Side-chain changes in a nanobody against a nucleoside phosphorylase

The target is the pyrimidine/purine nucleoside phosphorylase of Cellvibrio japonicus.

Target sequence: MFKVNEYFDGAVKSIAFQTETLPATVGVMAKGSYEFGTSQKEYMTVVSGSLTVVLPGSDKAETFTQGQTFIVEANQRFNVTADVESSYLCCYE

Starting nanobody, numbered sequentially along the chain: QLQLVESGGGLVQAGGSMRLSCAASRNIYVFGVGWHRQAPGKQRELVAKIMLERPKYADSVKGRFTISRDNTKNTVYLQMNSLKVEDTAVYYCAASRPGGIYEYWGQGTQVTVSS

The two are predicted to dock like this:
Amino acid sequence: MFKVNEYFDGAVKSIAFQTETLPATVGVMAKGSYEFGTSQKEYMTVVSGSLTVVLPGSDKAETFTQGQTFIVEANQRFNVTADVESSYLCCYE
Amino acid sequence: QLQLVESGGGLVQAGGSMRLSCAASRNIYVFGVGWHRQAPGKQRELVAKIMLERPKYADSVKGRFTISRDNTKNTVYLQMNSLKVEDTAVYYCAASRPGGIYEYWGQGTQVTVSS
Repeated sequence: MFKVNEYFDGAVKSIAFQTETLPATVGVMAKGSYEFGTSQKEYMTVVSGSLTVVLPGSDKAETFTQGQTFIVEANQRFNVTADVESSYLCCYE
Repeated sequence: QLQLVESGGGLVQAGGSMRLSCAASRNIYVFGVGWHRQAPGKQRELVAKIMLERPKYADSVKGRFTISRDNTKNTVYLQMNSLKVEDTAVYYCAASRPGGIYEYWGQGTQVTVSS
């Protein structure tokens, strides 16, 4: 039975599942800003909406929209701003 | 909250085998779970991890160690075969929520490999 992961008082919710290759979560974010961490390498693909991110080691914000993917290495922290209500696929490696 | 308890460590001869267990206080199927080790004077290093059904291994243990899980017991295992003296360390189980760091740690279990 799939379980809902909740973060930030319900502003971010996700469901984990096994793809054919990597474990993944599919999730939604309310408009807002959030700090996440990583224990594994993450491939974040925007399914709908717009995420603006300052990636580890960068001093510039980058914006990703539908179909675009950004990568965060393991053992990092980073900030994500959902510019509008957004959805995503995150794969863990 | 989540508690992790390691067991199964001890003394073993080189070339031998040992299985470690990491018992979780609740269901951790969706967590990233990793076995880390720390030898005296060295930094803690990840040796094996599992999330859902996908394991991954550090090069130094690949082919010798196997990580597995029994979700009915909320337990993750590390089977260690063909042990070497350099595998001597305290082994720690750690877990992270998806999108988080390794936040939950066990107390560790000593593994000593003698020649």

All structures and binding outcomes here are computed predictions, with no experimental measurements behind them.

In the first trial, the I101L/Y102W variant is predicted to bind better than the starting nanobody. Both changes lie in the binder's CDR3 loop. Leu101 keeps the contacts of isoleucine with target Gly37 and Arg77 and also reaches Asn75. Trp102 rests against target Ser39, as tyrosine does, and adds a hydrogen bond to its backbone. The differently branched leucine and the indole NH of tryptophan could each improve the fit, but their effects cannot be separated. This variant becomes the parent sequence, the best design so far, on which trials are built and judged until another replaces it.

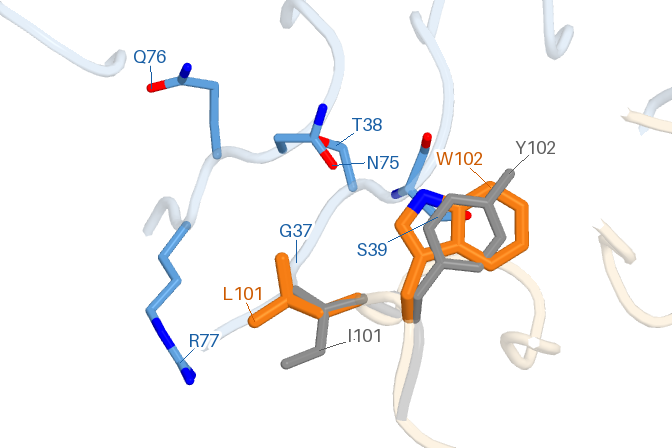
I101L/Y102W near target Gly37, Ser39, Asn75 and Arg77, with old side chains in gray, new ones in orange and target residues in blue. Here and below, any dashes link polar atoms that lie close in one sampled model; a bond that most other predictions lack is treated as absent in the text.

Engineered into the parent sequence, G99H/G100R leaves predicted binding about the same. Both CDR3 glycines make main-chain hydrogen bonds to the target around Gly37, and their replacements retain these. His99 also lies against target Tyr7, Phe36, Tyr88 and Cys90 and hydrogen-bonds to Glu42, Tyr88 and Tyr92, while Arg100 meets target Phe8. Losses elsewhere may offset these additions: binder Arg97 lets go of target Glu6 and Tyr7, and binder Arg54 of target Thr19. The pair is not kept.

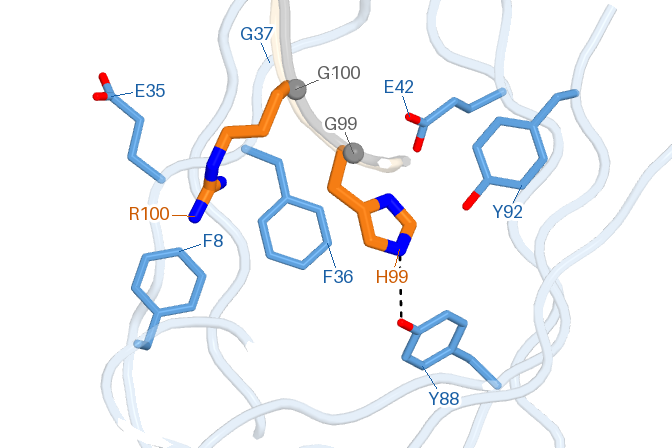
G99H/G100R beside target Phe8, Phe36, Gly37, Glu42, Tyr88 and Tyr92.

For K49T/M51W/G100T/L101Y, the prediction is a large loss of affinity. In the parent's CDR2 loop, Lys49 hydrogen-bonds to target Gln40 and Met51 sits against target Pro23 and Tyr92. The variant shortens the lysine and adds bulk at the other three positions, which may crowd the interface. It cannot be placed reliably on the target, however, so no contacts are available to identify the harmful change.

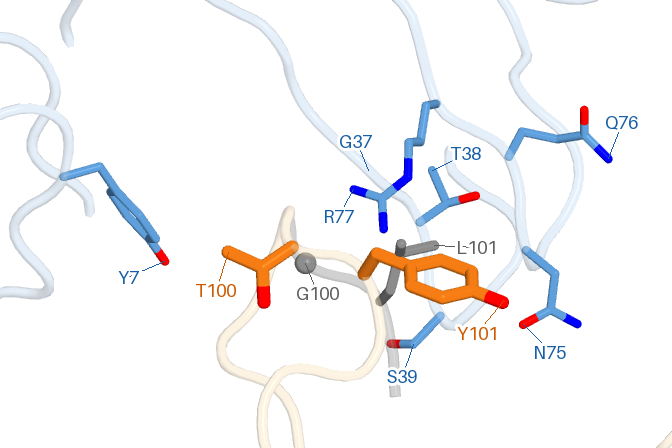
L101Y and G100T with target Tyr7, Gly37, Ser39, Asn75 and Arg77.

R54Y/K56R/G100S/L101Y has little effect on computed binding, and the parent stays. In CDR2, Tyr54 covers target Leu22 as well as the surface that arginine covers, and keeps the hydrogen bond to the Thr19 backbone while giving up those to Glu20 and Thr21. Arg56 only grazes target Glu93, on which lysine rests. In CDR3, Ser100 preserves the main-chain pairing, and Tyr101 exchanges contact with target Asn75 for a hydrogen bond to Arg77. Gains and losses appear to balance.

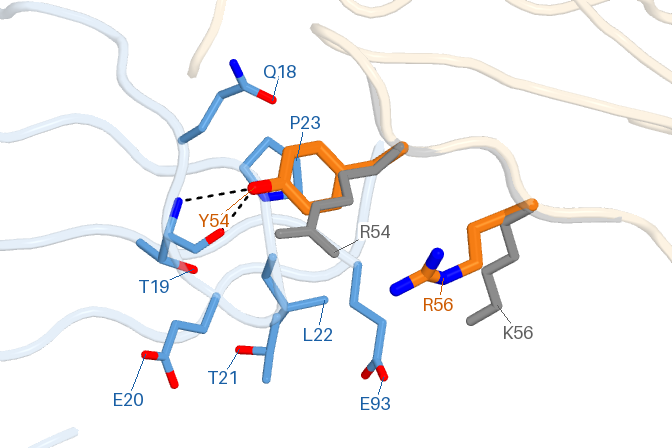
R54Y and K56R with target Gln18 through Pro23 and Glu93.

The next trial examines Y29D/G100R. Predicted binding is diminished by it. In CDR1, Tyr29 has no lasting target contact, whereas Asp29 forms a salt bridge with target Lys3. Binder Arg100 reaches target Tyr7 and the backbone of Glu35. Meanwhile binder Lys49 loses its hydrogen bond to target Gln40, and binder Arg54 withdraws from target Gln18 and Thr19. Charged groups must shed water to pair, so the salt bridge may return too little to cover these losses.

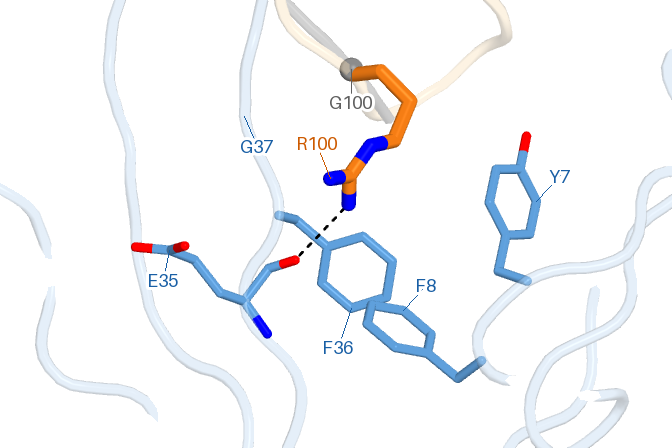
G100R with target Tyr7, Phe8, Glu35, Phe36 and Gly37.

Against the target, the R54G/G100R variant is predicted to perform far worse than the parent sequence, and it yields no dependable model of the complex. Glycine removes the binder side chain that lies along target Gln18, Thr21 and Pro23 and hydrogen-bonds to the nearby backbone, and it may also make CDR2 more flexible. That is a plausible cause, although G100R is present too and could share the responsibility.

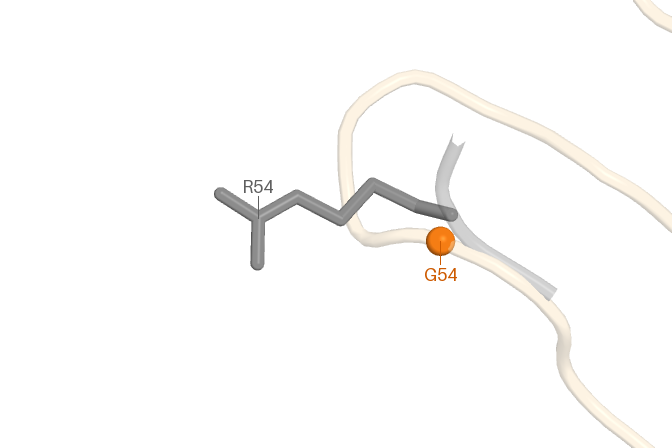
R54G with the old binder superimposed on the new pose and no target residue near enough to draw.

Introduced into the parent sequence, M51F/R97L/G99H/G100R slightly tightens predicted binding. Phe51 keeps the contacts of methionine with target Pro23 and Tyr92 and adds Gln40. Leu97 only brushes the target, giving up arginine's hold on Glu6 and Tyr7. His99 again settles among target Tyr7, Phe36, Tyr88 and Cys90, bonding to Glu42, Tyr88 and Tyr92, and Arg100 maintains the main-chain pairing. Because G99H/G100R alone is neutral, the gain seems to require M51F, R97L or both, perhaps in cooperation with that pair. All four changes are carried forward.

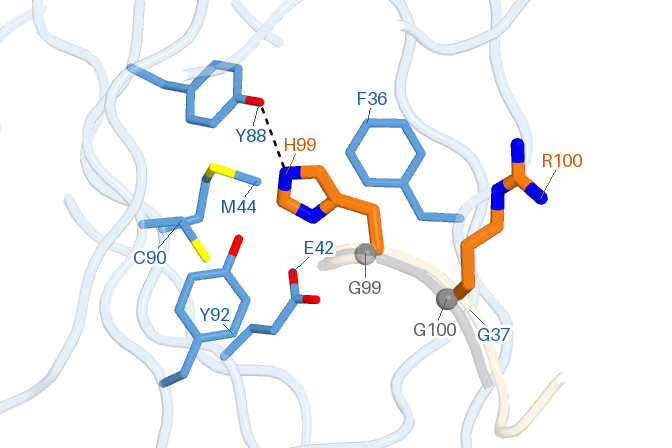
G99H and G100R among target Phe36, Gly37, Glu42, Tyr88, Cys90 and Tyr92.

For R54Y/R100S, the prediction is essentially unchanged affinity, and neither change is kept. Tyr54 spreads over target Gln18, Thr21, Leu22 and Pro23 and bonds to the backbone of Thr19, where arginine touches Pro23 and bonds to Thr21. Ser100 makes the same hydrogen bonds to target Gly37 and Ser39 as Arg100. These come from the binder's main chain, which probably explains why such different side chains can serve there.

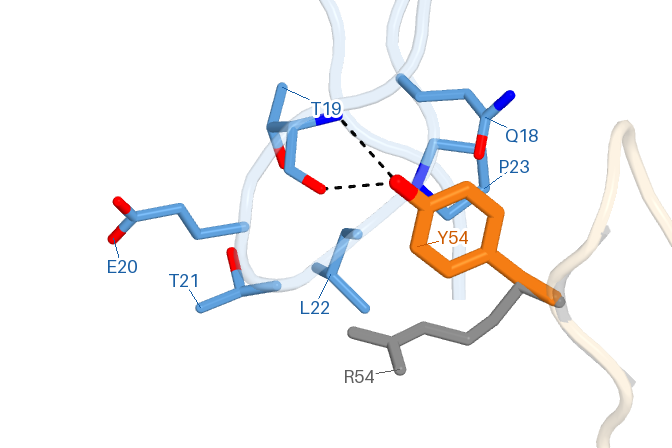
R54Y along target Gln18 through Pro23.

K49H/H99N greatly weakens modelled binding. His49 still touches target Gln40 but lacks the hydrogen bond made by the longer lysine. Asn99 retains hydrogen bonds to target Glu42 and Tyr92 and contact with Phe36, yet no longer reaches Tyr7, Tyr88 or Cys90. An amide can reproduce some of histidine's polar interactions while filling less space. Either change could account for the loss.

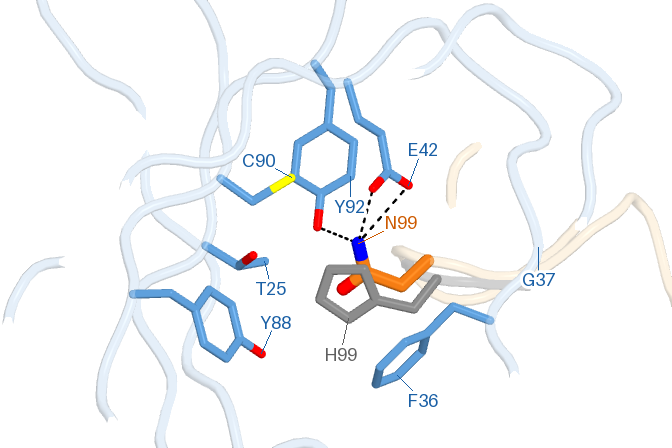
H99N with target Phe36, Gly37, Glu42, Tyr88, Cys90 and Tyr92.

Here G32L/R54Y/R100G/E103T is examined. Computed binding is reduced by it. In CDR1, Leu32 presses on target Ser39 and Gln40, where glycine hardly makes contact. At the same time binder Lys49 and Phe51 stop packing against Gln40, and binder Ser96 loses its hydrogen bond to Ser39, suggesting that leucine displaces its neighbors. The other changes look milder, though none is isolated: Tyr54 again lies on target Leu22 and Pro23, Gly100 keeps the main-chain bonds, and position 103 has no persistent contact before or after.

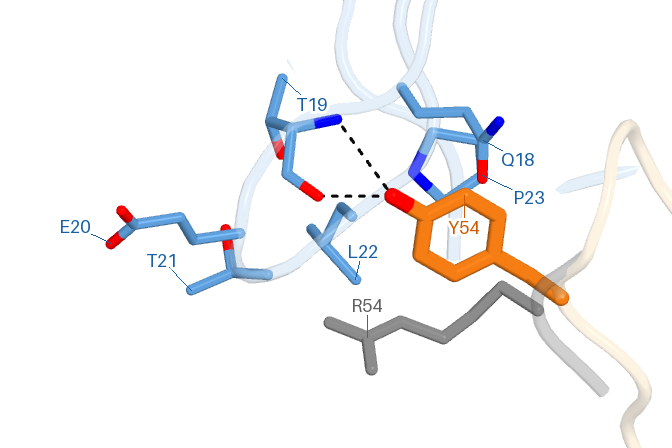
R54Y beside target Gln18, Thr19, Leu22 and Pro23.

The S96A/R100S variant performs on par with the parent sequence in the predictions and is not adopted. In CDR3, Ala96 lacks the hydroxyl with which serine hydrogen-bonds to target Ser39, while Ser100 again preserves the main-chain bonds. The hydrogen bond from position 96 therefore seems dispensable, perhaps because water can satisfy Ser39 equally well.

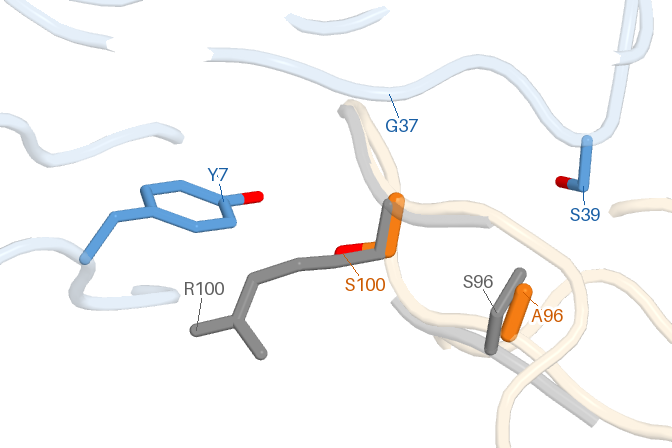
S96A/R100S with target Tyr7, Gly37 and Ser39.

Built into the parent sequence, E53H/W102S sharply loosens predicted binding. Position 53 in CDR2 only skims target Gln18, whether it holds glutamate or histidine. Ser102, however, is too small to reproduce the packing of tryptophan against target Ser39. Binder Lys49 also shifts its hydrogen bonding from target Gln40 to Ser39, and binder His99 no longer lies against target Tyr88. Removal of the large ring is the more evident cause, although the loss of negative charge at position 53 may contribute.

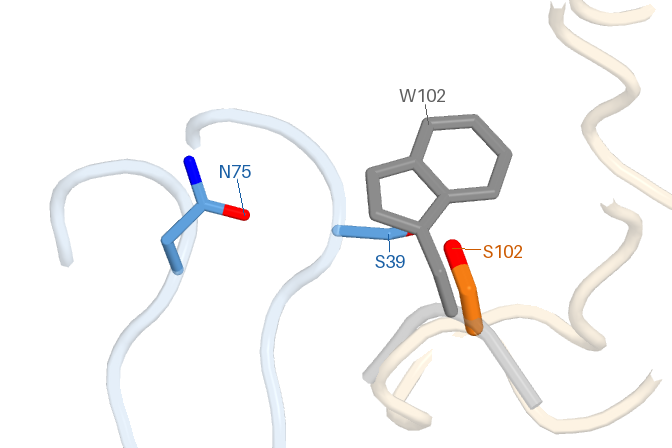
W102S beside target Ser39 and Asn75.

For G32V/S96A, the prediction is a slight gain in affinity. Val32 turns glycine's marginal contact with target Gln40 into close packing, while binder Lys49 and Phe51 keep their own contacts there. Ala96 again gives up the bond to target Ser39, and binder Pro98 and Arg100 gain contacts with target Tyr7. Since S96A brings no gain alongside R100S, valine is the likelier contributor, apparently filling a small gap without crowding it. Both changes enter the parent sequence.

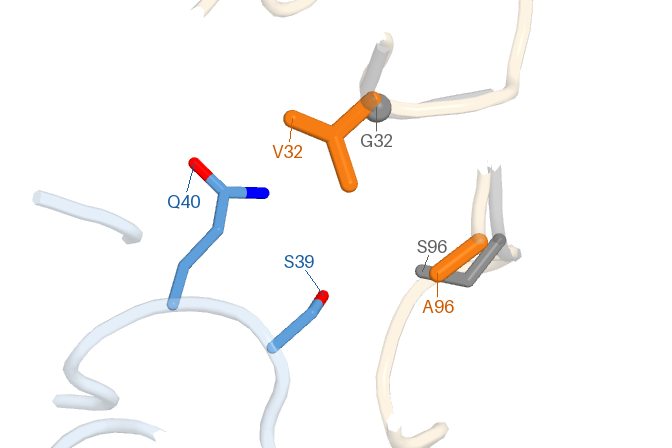
G32V/S96A next to target Ser39 and Gln40.

L97E/W102Y slightly weakens computed binding. Glu97, like leucine, stays at the fringe of the interface, but it no longer brushes target Asn5 or Tyr7. Tyr102 still rests on target Ser39 but lacks tryptophan's hydrogen bond to the backbone, reversing the exchange seen in the first trial. The main chains of binder Pro98 and His99 also lose bonds to target Tyr7 and Glu42, respectively. Either change may leave CDR3 a little less well seated.

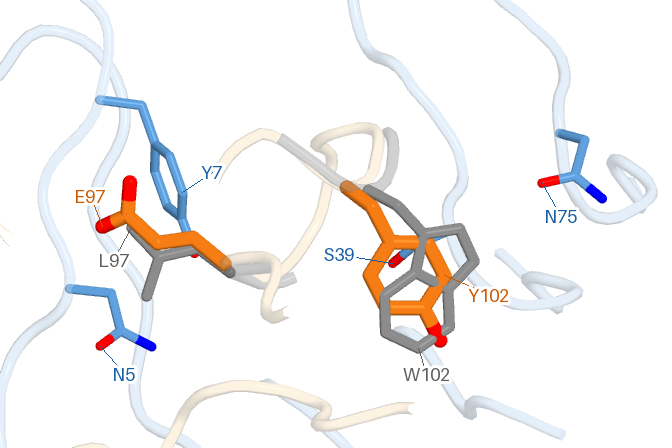
L97E/W102Y with target Asn5, Tyr7, Ser39 and Asn75.

This trial examines V32L/R54Y/P55T/L97E. Modelled binding is diminished by it. Leu32 extends to target Ser39 as well as Gln40, and binder Phe51 again loses contact with Gln40. Tyr54 trades arginine's hydrogen bonds to the target backbone for packing on Leu22 and Glu93. Binder position 55 makes no lasting contact with either side chain, and Glu97 remains peripheral. Both variants containing Leu32 fare worse, which suggests that leucine is too large here, although both carry other changes, including R54Y.

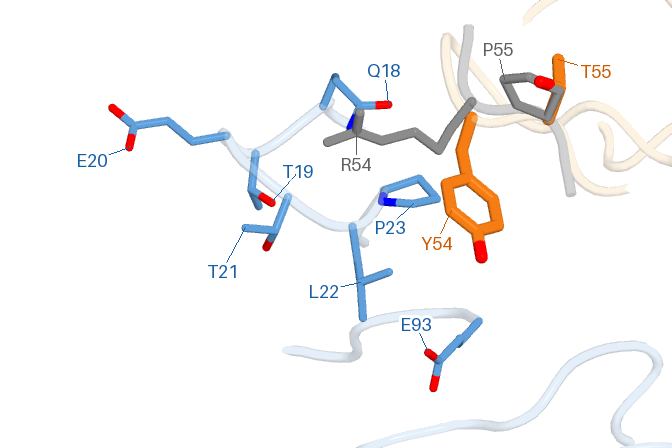
R54Y and P55T with target Gln18 through Pro23 and Glu93.

Against the target, the H99F/W102L variant is predicted to perform far worse than the parent sequence. Phe99 occupies the same pocket as histidine and even reaches target Met44, but the hydrogen bonds to Glu42, Tyr88 and Tyr92 disappear. A nonpolar ring set against a carboxylate offers it no bonding partner, which is probably costly. Leu102 keeps contact with target Ser39 but cannot supply tryptophan's hydrogen bond, so it may add to the loss.

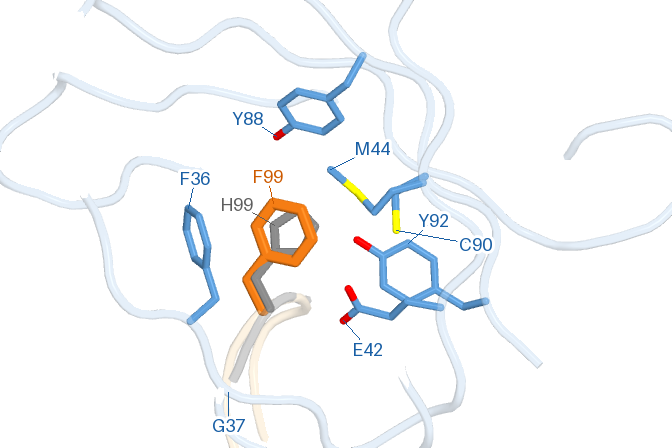
H99F among target Phe36, Glu42, Met44, Tyr88, Cys90 and Tyr92.

Engineered into the parent sequence, K49E/L52G/K56R/L97F greatly loosens predicted binding. In CDR2, Leu52 covers target Ala16, Phe17, Gln18 and Pro23, and glycine leaves nearly all of this patch bare. Glu49 still hydrogen-bonds to target Gln40, but reverses a charge not far from the acidic Glu93. Arg56 adds a bond to the backbone of target Glu93, and Phe97 settles on target Asn5 and Tyr7, evidently without making up the deficit. The lost leucine packing is the most visible explanation, though the charge reversal could matter too.

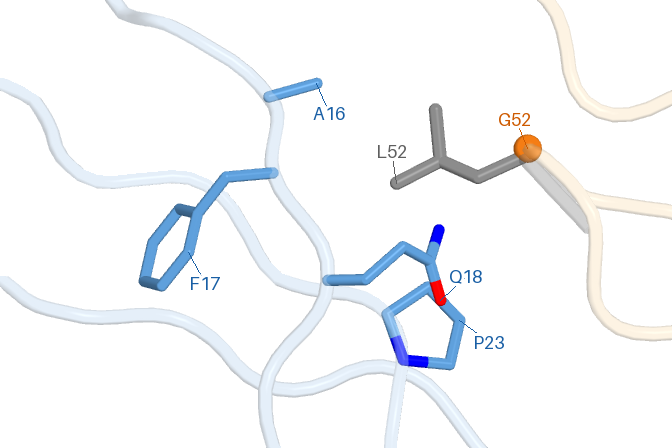
L52G with target Ala16, Phe17, Gln18 and Pro23.

For F51W/L52W, the prediction is a loss of affinity. Trp51 gains target Ala16 and Thr25 but leaves Gln40, and Trp52 keeps target Ala16, Phe17 and Gln18 but leaves Pro23. Binder Lys56 also comes away from target Glu93. Two adjacent indole rings may be more than this surface can accommodate without shifting CDR2, and the parent sequence is retained.

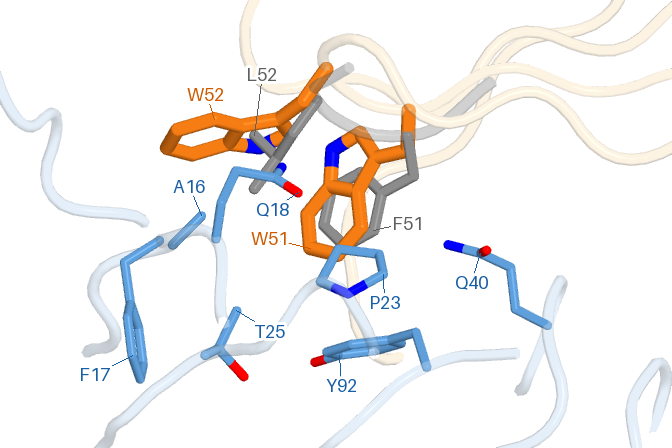
F51W/L52W with target Ala16, Phe17, Gln18, Pro23, Thr25, Gln40 and Tyr92.

The best design overall carries G32V/M51F/S96A/R97L/G99H/G100R/I101L/Y102W. It is predicted to bind far better than the starting nanobody, and its interface is modelled with confidence.

Final sequence: QLQLVESGGGLVQAGGSMRLSCAASRNIYVFVVGWHRQAPGKQRELVAKIFLERPKYADSVKGRFTISRDNTKNTVYLQMNSLKVEDTAVYYCAAALPHRLWEYWGQGTQVTVSS

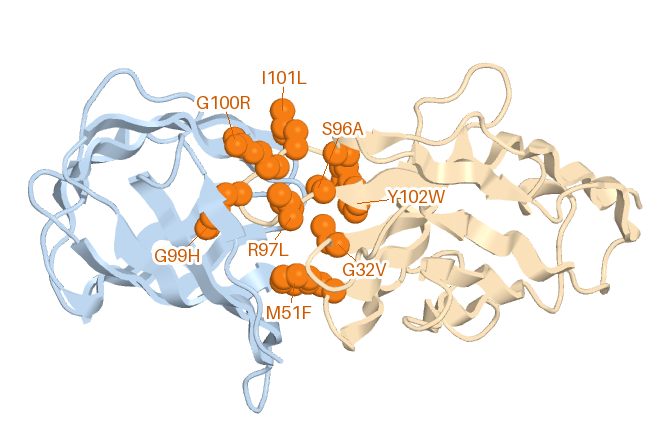
The whole final complex, with the target in pale blue, the binder in pale orange and side chains that differ from the start as orange spheres.

For this target, the predictions favor a CDR3 whose main chain pairs with target Gly37 and Ser39, with histidine at position 99 to fill the aromatic pocket and hydrogen-bond to target Glu42, Tyr88 and Tyr92. Around it, binder Pro98 lies on target Thr25 and Tyr92, Leu101 reaches target Asn75 and Arg77, and Trp102 offers target Ser39 both a broad ring and a hydrogen bond. Position 96 accepts serine or alanine, and position 100 accepts serine as well as arginine.

In the other binder loops, the predictions favor surrounding target Gln40 with a compact Val32, a hydrogen-bonding Lys49 and an aromatic Phe51. Binder Leu52 covers the patch from target Ala16 to Pro23, helped by a large side chain, arginine or tyrosine, at position 54. The changes to avoid are inferred from combinations, since none is tested alone: leucine at 32, replacement of Lys49, glycine at 52 or 54, paired tryptophans at 51 and 52, asparagine or phenylalanine at 99, and smaller side chains at 102.